Engineer: The target is a BolA family protein from Neorickettsia: MPVEEKEITRLLLDAFPDVDPETDMHLVDTVGDKDHYLLKIRSTSFAGKSAVERHRLVVSALGEILKGRLHSISIETKVKS

The starting antibody Fv, with heavy (HC) and light (LC) chains each numbered sequentially, is: VH: QVQLQESGPGLVKPSETLSLTCTVSGFSITMASWHWVRQAPGKGLEWLGVIIYTGDADYNTPFTSRLTISVDTSKNQFSLKLSSVTAADTAVYYCARDILLYLDHWGQGTLVTVSS VL: EIVLTQSPDFQSVTPKEKVTITCRASQSVGKNLHWYQQKPDQSPKLLIKHVSTLASGIPSRFSGSGSGTDFTLTINSLEAEDAATYYCQQSNGAQETFGQGTKLEIK

Co-folded model of the target and the binder:
Amino acid sequence: MPVEEKEITRLLLDAFPDVDPETDMHLVDTVGDKDHYLLKIRSTSFAGKSAVERHRLVVSALGEILKGRLHSISIETKVKS
Amino acid sequence: QVQLQESGPGLVKPSETLSLTCTVSGFSITMASWHWVRQAPGKGLEWLGVIIYTGDADYNTPFTSRLTISVDTSKNQFSLKLSSVTAADTAVYYCARDILLYLDHWGQGTLVTVSS
Amino acid sequence: EIVLTQSPDFQSVTPKEKVTITCRASQSVGKNLHWYQQKPDQSPKLLIKHVSTLASGIPSRFSGSGSGTDFTLTINSLEAEDAATYYCQQSNGAQETFGQGTKLEIK
């Protein structure tokens, strides 16, 4: 099921309010089908957390769209100072 | 609908390596985190670790020297290897899916017995 | 490490009575506290997620409450099929833990 970039962005900004969508995230629809995305995101919320913990925070923020609407999303997380 | 199925040898000799695979169907392994949990006979649940599709894993601290969790995204599988086993490692081993920080689906479990 | 201590370890209960099981965390786990039910020879089943939200298909006689370090699972009117072992689990951080379990039997 297609998911618009702005829906993904809204969910992430709600969960990580420190993120500037212009400088702290990069979201790409890798094949143009709104079903396969690559996400790079940095946040102060990731400080002191393992790579797995950061990934789980992002997955949790996306919530229900991962349970059947979105086929795949590749996620890269970084700490923002 | 997601299904998780553990597989591997049910009998392992002491000092050898226990090796199990969880096959995930009906859901992409890239869209969740994946856990191993075990339960010794008559005992409680013991969390072993979690992995994501990148191969990054977090382990229960006492197991860090003996436990490796791995993932094969092309087969939609993740695996467990526990080295230098003893009778204390005899347990039912479960794999489980985590999307929202809780384990919403579990495999049926597989008994592994460590015995000479 | 966050230790989860359940109380009681074991309870024999008359049907239709109210049952209360507690889970105490050694440090705050926020809302990342969940409950599982396990019947003999079965896999655990998610019962309550994030302290108080019932999992799909779970009867309304089950409820959860608490915050921070002190959590409670309540069965308002015990049914025979509720005979099982109940586990709390925390997922707050890189190290996850389960409580030691509470076994309920029906008198």
């Amino acid at each position: 099921m297609p998911v618009e970039e702005k829906e993904i962005t809204r969910l992430l900004l709600d969960a990580f309010p420190d993120v500037d969508p212009e400088t702290d995230m990069h979201l790409v629809d890798t094949v143009g089908d709104k079903d396969h995305y690559l996400l790079k995101i940095r946040s102060t919320s990731f400080a002191g957390k393992s790579a797995v913990e950061r990934h789980r925070l992002v997955v949790s923020a996306l919530g229900e769209i991962l349970k059947g609407r979105l086929h795949s999303i590749s996620i890269e997380t970084k700490v923002k100072s | 609908q997601v299904q998780l199925q553990e597989s591997g040898p049910g009998l392992v000799k002491p000092s050898e390596t226990l090796s199990l695979t969880c096959t995930v169907s009906g859901f992409s392994i890239t869209m969740a985190s994946w856990h191993w949990v075990r339960q010794a006979p008559g005992k409680g649940l013991e969390w072993l670790g979690v992995i994501i599709y990148t191969g990054d894993a977090d382990y229960n601290t006492p197991f860090t020297s003996r436990l490796t969790i791995s993932v094969d995204t092309s087969k939609n599988q993740f695996s467990l290897k526990l080295s230098s086993v003893t009778a204390a490692d005899t347990a039912v081993y479960y794999c489980a899916r985590d999307i929202l920080l809780y384990l919403d689906h579990w495999g049926q479990g597989t008994l592994v017995t460590v015995s000479s | 490490e966050i230790v989860l201590t359940q109380s009681p370890d074991f309870q024999s209960v008359t049907p239709k009575e109210k049952v209360t099981i507690t889970c105490r965390a050694s440090q705050s786990v926020g809302k990342n506290l969940h409950w599982y039910q396990q019947k003999p020879d079965q896999s655990p089943k998610l019962l309550i997620k994030h302290v108080s939200t019932l999992a799909s298909g779970i009867p309304s006689r089950f409820s959860g409450s608490g915050s921070g370090t002190d959590f409670t699972l309540t069965i308002n009117s015990l049914e025979a099929e509720d005979a099982a072992t109940y586990y709390c689990q925390q997922s707050n951080g890189a190290q996850e833990t389960f409580g030691q379990g509470t076994k309920l039997e029906i008198k």

Analyst: All structures here, and all verdicts on whether binding rises, falls or holds, are computed rather than measured.

Engineer: Is the HC Thr30Ile design worse at binding than the start?

Analyst: No, they're predicted to be comparable. In CDR-H1, threonine only grazes target Ser72 and Ile73. Isoleucine also reaches target His55, but just as faintly. The starting design stays.

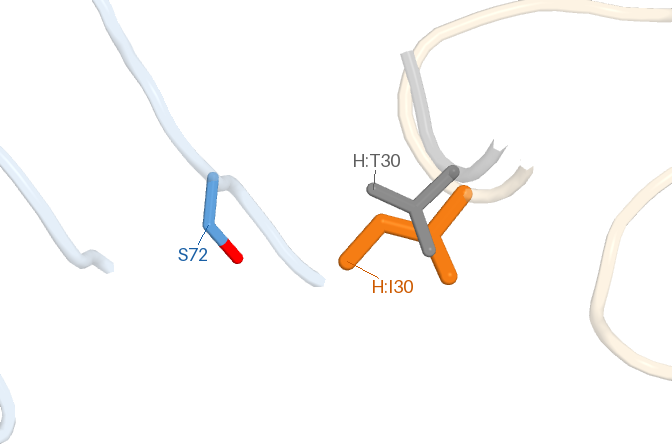
HC Thr30Ile beside target Ser72, with the old side chain gray, the new one orange and the target blue. Here and below, any dashes link polar atoms that lie close in one sampled model; the description keeps to bonds found in a majority of the models.

Engineer: Would HC Ser33Gly + HC Asp58Glu tighten or loosen the grip on the target?

Analyst: Loosen it, by prediction, so neither is kept. Glycine gives up the serine's packing against target Arg56. In CDR-H2, glutamate behaves like aspartate, hydrogen-bonding to target Ser50 and touching Val52 while sitting near the like-charged Glu53. HC Asp104 gains a salt bridge to target Lys67. The lost packing may be the cost, but the replacements aren't separated.

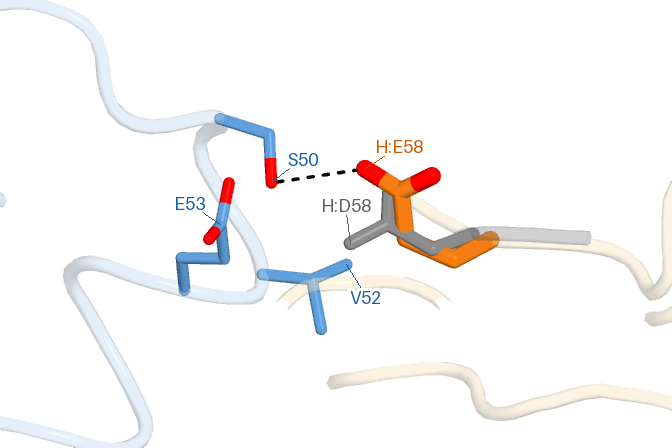
HC Asp58Glu with target Ser50, Val52 and Glu53.

Engineer: Claim: HC Leu100Asn + LC Gly93Asp binds about as well as the start. True or false?

Analyst: True, as modelled. In CDR-H3, packing against target Ser60 and Gly63 gives way to a hydrogen bond with target Lys67. LC position 93, in CDR-L3, stays marginal, brushing target Glu53 but no longer Arg56. Neither is carried forward.

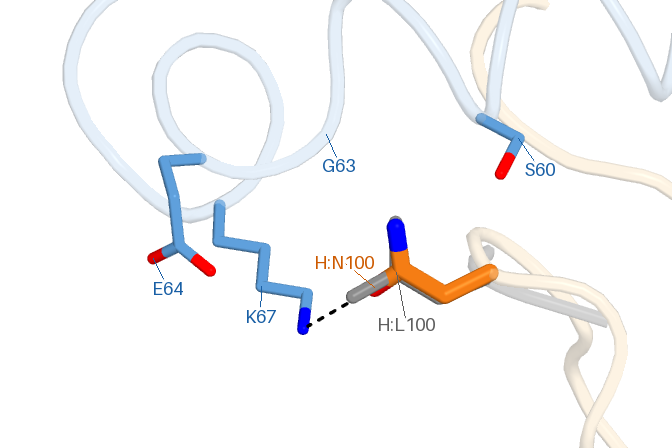
HC Leu100Asn with target Ser60, Gly63, Glu64 and Lys67.

Engineer: Does HC Thr30Ile + LC Glu96Asp bind worse than the start?

Analyst: No, it's predicted to bind better, and becomes the best design so far. HC Ile30 only skims the target, while LC Asp96 keeps the salt bridge to target Arg56. Since HC Thr30Ile alone makes little difference, the aspartate is probably responsible, perhaps because a shorter acid holds the bridge with less flexibility. HC Asp104 also gains a bridge to target Lys67.

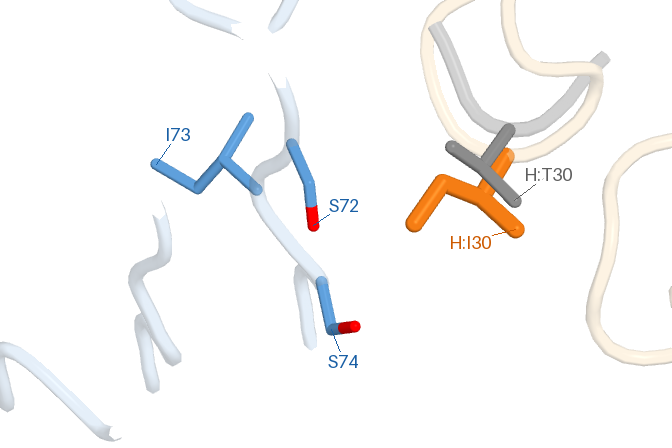
HC Thr30Ile with target Ser72, Ile73 and Ser74.

Engineer: Would adding HC Ile52Ala + HC Leu101Phe tighten or loosen the grip?

Analyst: Neither, the predictions suggest, so both are left out. Alanine keeps contact with target His55 but loses Val52, while phenylalanine adds target Leu57 to the leucine's Arg56 and Ser60. The HC Ala32 backbone gains a hydrogen bond to target His55. Gains and losses along this helix may cancel.

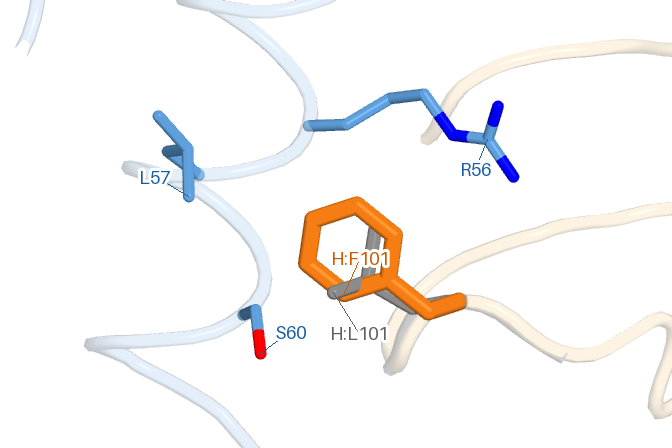
HC Leu101Phe with target Arg56, Leu57 and Ser60.

Engineer: True or false: HC Met31Leu and the best design so far bind about equally?

Analyst: False; its computed binding is better, and it's carried forward. Methionine lies against target Leu70, His71 and Ser72, leucine against Ser72 only, and HC Tyr53 loses its packing on target His55. These contacts don't explain the gain.

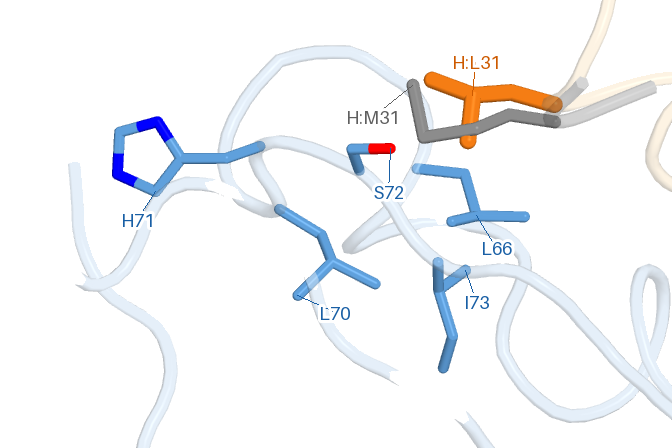
HC Met31Leu with target Leu70, His71 and Ser72.

Engineer: Is HC Asp56Val + HC Leu101Trp worse than the best design so far?

Analyst: Yes, far worse in the prediction. In CDR-H2, valine touches target Val52 where aspartate touches Ala51. Tryptophan keeps target Arg56 but trades Ser60 for Leu57. Elsewhere, HC Leu31 picks up target Ile73 and HC Tyr53 regains target His55. The bulky indole may fit poorly, or the lost acid may matter; neither can be blamed alone.

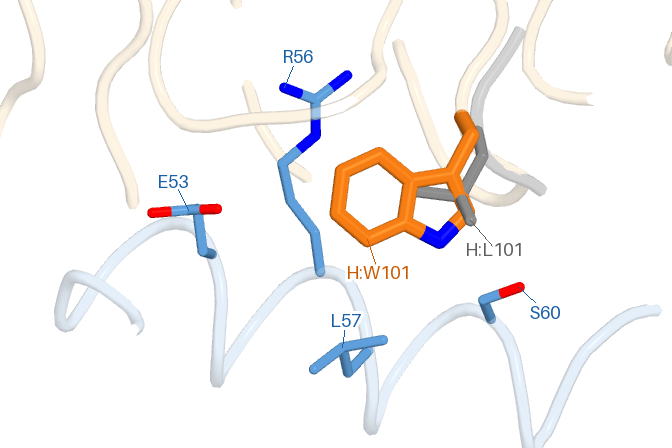
HC Leu101Trp with target Glu53, Arg56, Leu57 and Ser60.

Engineer: Would HC His35Leu + HC Tyr53Leu strengthen or weaken the hold?

Analyst: It's expected to weaken it greatly. HC Tyr53 rests on target Ser74 and hydrogen-bonds to the backbone of Ile75, while HC His35 grazes target Arg56. Neither leucine makes a lasting contact. HC Ser33, Ile99 and Leu100 also lose packing on target Arg56, Val59 and Ser60 respectively, suggesting that the pair unsettles the wider interface.

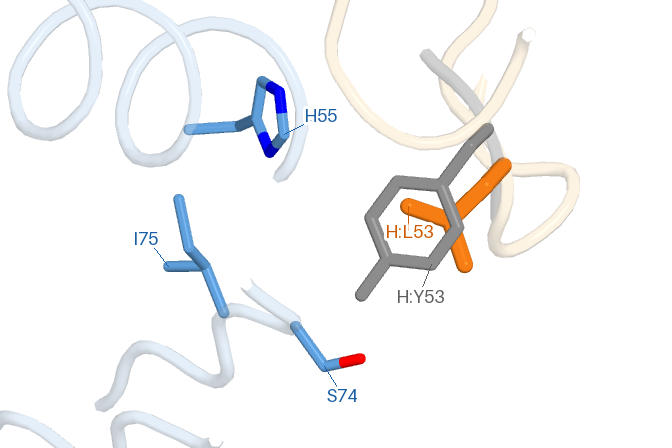
HC Tyr53Leu with target His55, Ser74 and Ile75.

Engineer: Claim: HC Leu31Ile binds about as well as the best design so far. True?

Analyst: True, by prediction, so leucine stays. Isoleucine keeps target Ser72, adds Leu66 and hydrogen-bonds through its backbone to target His55. HC Tyr53 and Leu100 also gain packing on target His55 and Lys67 respectively. Extra contacts don't necessarily make a better design.

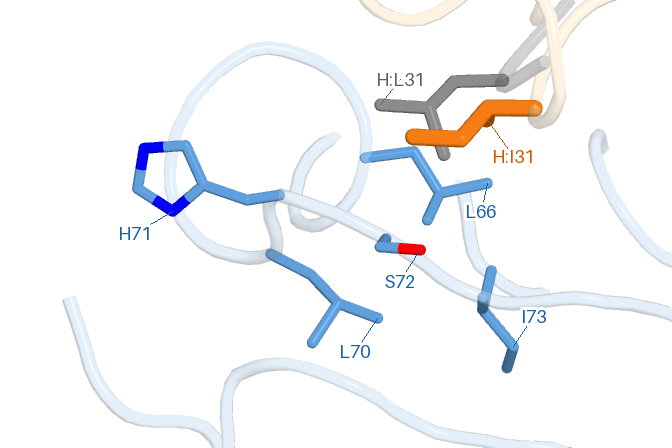
HC Leu31Ile with target Leu66, His71 and Ser72.

Engineer: Is HC Leu100Gly a worse binder than the best design so far?

Analyst: No, it's modelled as better, and is kept. Leucine packs against target Ser60 and Gly63, whereas glycine hardly reaches Ser60. HC Tyr102 gains a hydrogen bond to target Lys67, although LC Lys49 now sits near that same positive charge and HC Tyr53 loses target Ser74. Glycine's small size and flexibility may let CDR-H3 settle better against the helix.

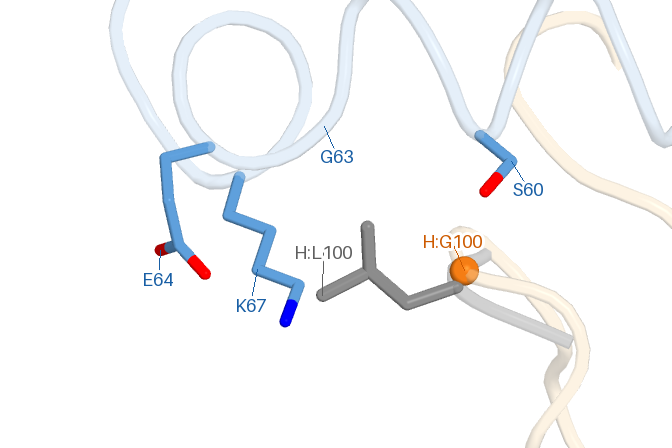
HC Leu100Gly with target Ser60, Gly63, Glu64 and Lys67.

Engineer: Would HC Tyr102Asp + LC Asp96Ser tighten or loosen that design's grip?

Analyst: Loosen it, according to the predictions. The tyrosine's hydrogen bond to target Lys67 and the LC salt bridge to target Arg56 both vanish, and neither new residue engages the target steadily. Either loss could matter, since each takes a partner from a basic side chain.

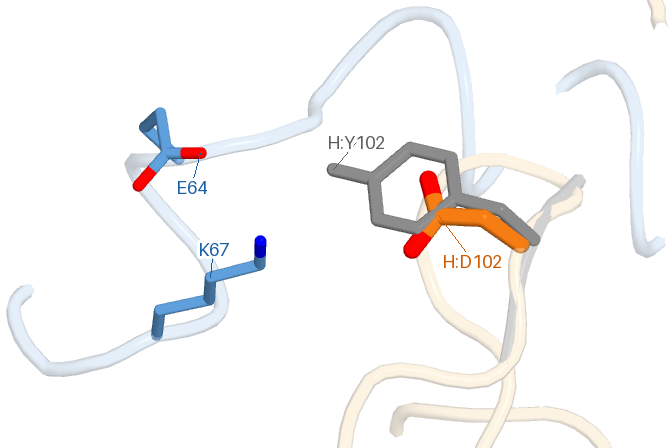
HC Tyr102Asp with target Glu64 and Lys67.

Engineer: Claim: HC Tyr53Phe + HC Leu101Asp matches the best design so far. True or false?

Analyst: False; predicted binding is worse. Lacking the hydroxyl, phenylalanine loses the hydrogen bond to target Ile75 and leans on His55. Aspartate replaces packing on target Arg56 and Ser60 with a salt bridge to Arg56, which loses its contact with HC Ser33. The new charge pair apparently doesn't repay those losses.

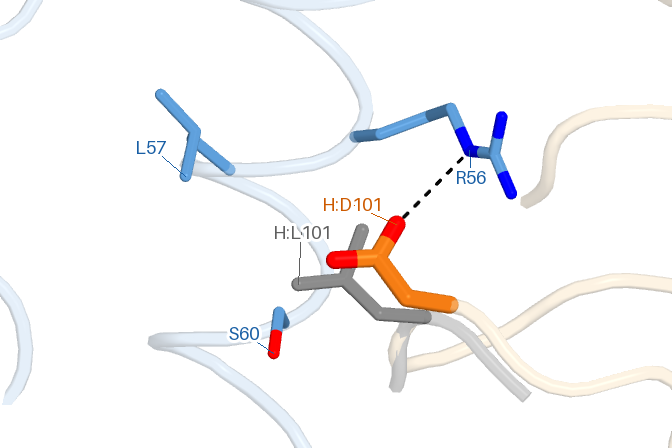
HC Leu101Asp with target Arg56, Leu57 and Ser60.

Engineer: Does HC Ile99Phe + HC Leu101Lys bind worse than the best design so far?

Analyst: Yes, worse as computed. Phenylalanine keeps target Val59, Leu66 and Lys67, but loses Gly63 and a backbone-to-backbone hydrogen bond with Ser60. Lysine keeps target Ser60 but leaves Arg56, plausibly through charge repulsion. HC Ser33 also loses target Arg56, and HC Asp104 its bridge to target Lys67. Either replacement could be responsible.

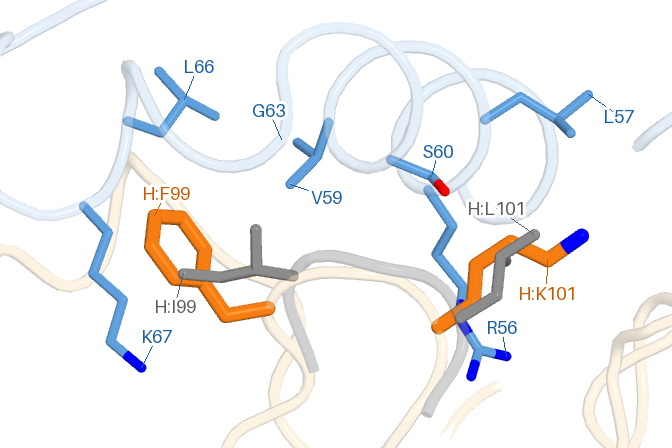
HC Ile99Phe + HC Leu101Lys with target Arg56, Val59, Ser60, Leu66 and Lys67.

Engineer: Would HC Ile52Leu + HC Tyr102Gln firm up or weaken the hold?

Analyst: Weaken it, in the prediction. Leucine covers target Val52 and His55 as isoleucine does, but the shorter glutamine fails to keep the tyrosine's hydrogen bond to target Lys67. That is the visible loss, though altered branching at HC position 52 could contribute.

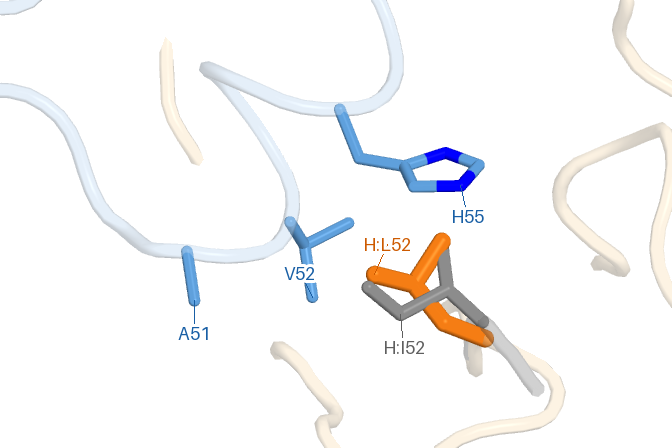
HC Ile52Leu with target Ala51, Val52 and His55.

Engineer: True or false: HC Ile99Val leaves binding about the same?

Analyst: True, as modelled. One carbon smaller, valine loses target Gly63 but retains Val59, Leu66, Lys67 and the backbone bond to Ser60, which seems sufficient. The best design so far keeps isoleucine.

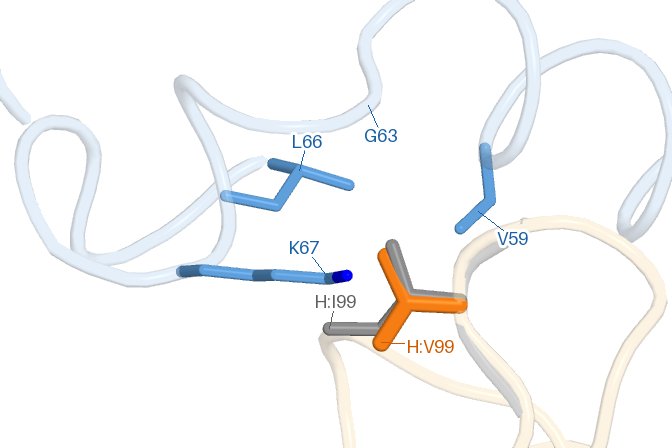
HC Ile99Val with target Val59, Gly63, Leu66 and Lys67.

Engineer: Is HC Ile52Trp worse at binding than the best design so far?

Analyst: Yes, it's predicted to be much worse. Tryptophan keeps target Val52 and His55 and adds Ile75, while HC Ser33 gains a hydrogen bond to target His55. The contacts don't account for the drop; the large ring may strain the fit.

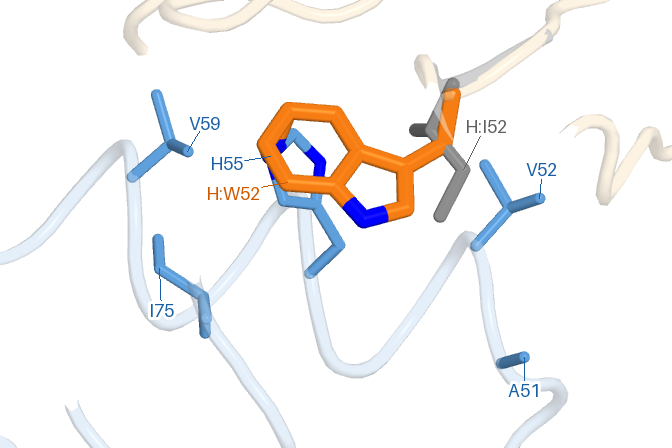
HC Ile52Trp with target Val52, His55 and Ile75.

Engineer: Would HC Ser33Arg tighten or loosen the grip?

Analyst: Loosen it sharply, by prediction. Serine sits against target Arg56, and with arginine there the complex can't be reliably modelled. A long, positive side chain would plausibly crowd and repel the target's arginine.

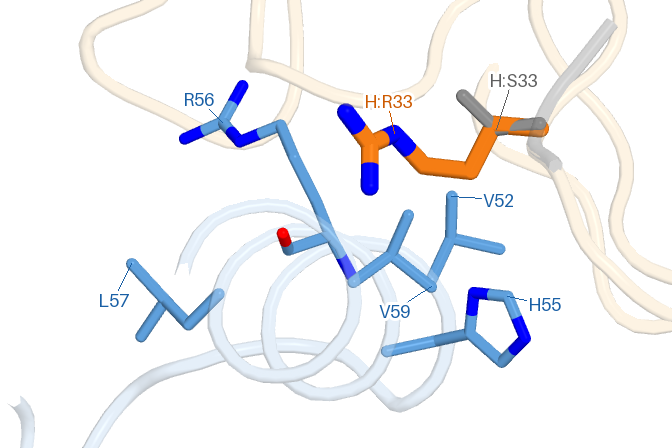
HC Ser33Arg with target Val52, His55 and Arg56.

Engineer: Claim: HC Ser28His and the best design so far bind about equally. True or false?

Analyst: True, their computed binding is similar, so serine stays. Histidine rests against target His71, which serine only brushes, but this loop contact seems to add little.

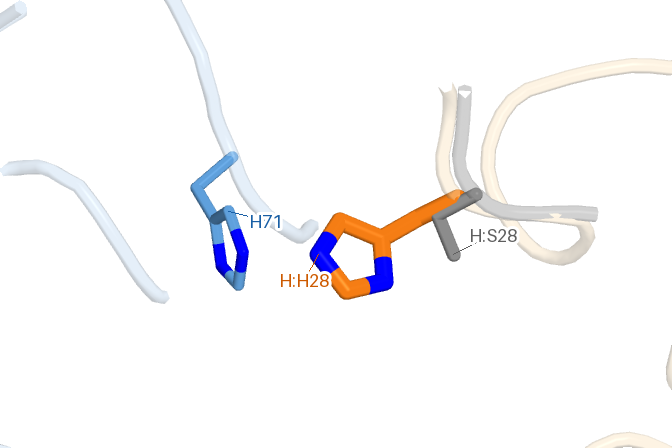
HC Ser28His with target His71.

Engineer: Which design is best overall?

Analyst: The one carrying HC Thr30Ile + HC Met31Leu + HC Leu100Gly + LC Glu96Asp, with a confidently modelled interface and far better predicted binding than the start: VH: QVQLQESGPGLVKPSETLSLTCTVSGFSIILASWHWVRQAPGKGLEWLGVIIYTGDADYNTPFTSRLTISVDTSKNQFSLKLSSVTAADTAVYYCARDIGLYLDHWGQGTLVTVSS VL: EIVLTQSPDFQSVTPKEKVTITCRASQSVGKNLHWYQQKPDQSPKLLIKHVSTLASGIPSRFSGSGSGTDFTLTINSLEAEDAATYYCQQSNGAQDTFGQGTKLEIK

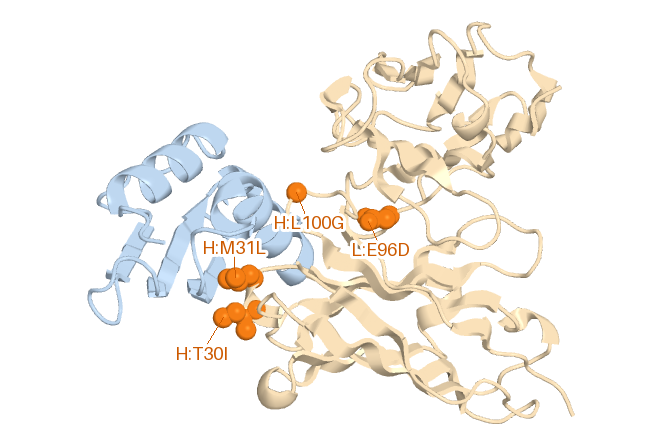
The whole final complex, with the target pale blue, the binder pale orange and side chains that differ from the start as orange spheres.

Engineer: What does this target want from a binder?

Analyst: The predictions favor surrounding target Arg56 with acids at HC 98 and LC 96, preferably aspartate at the latter, plus a small serine at HC 33 and a hydrophobic residue such as leucine at HC 101. Target Lys67 takes a hydrogen bond from HC Tyr102 and a salt bridge from HC Asp104, and the backbone of target Ile75 suits the hydroxyl of HC Tyr53.

They also favor modest aliphatic side chains: isoleucine at HC 52 against target Val52 and His55, isoleucine or valine at HC 99 against target Val59 and Leu66, and leucine or isoleucine at HC 31 against target Ser72. Glycine does best at HC 100.

They argue most directly against arginine at HC 33 and tryptophan at HC 52. Charge or tryptophan at HC 101, and removing either tyrosine or the LC 96 acid, also look unfavorable, though that evidence comes only from paired replacements.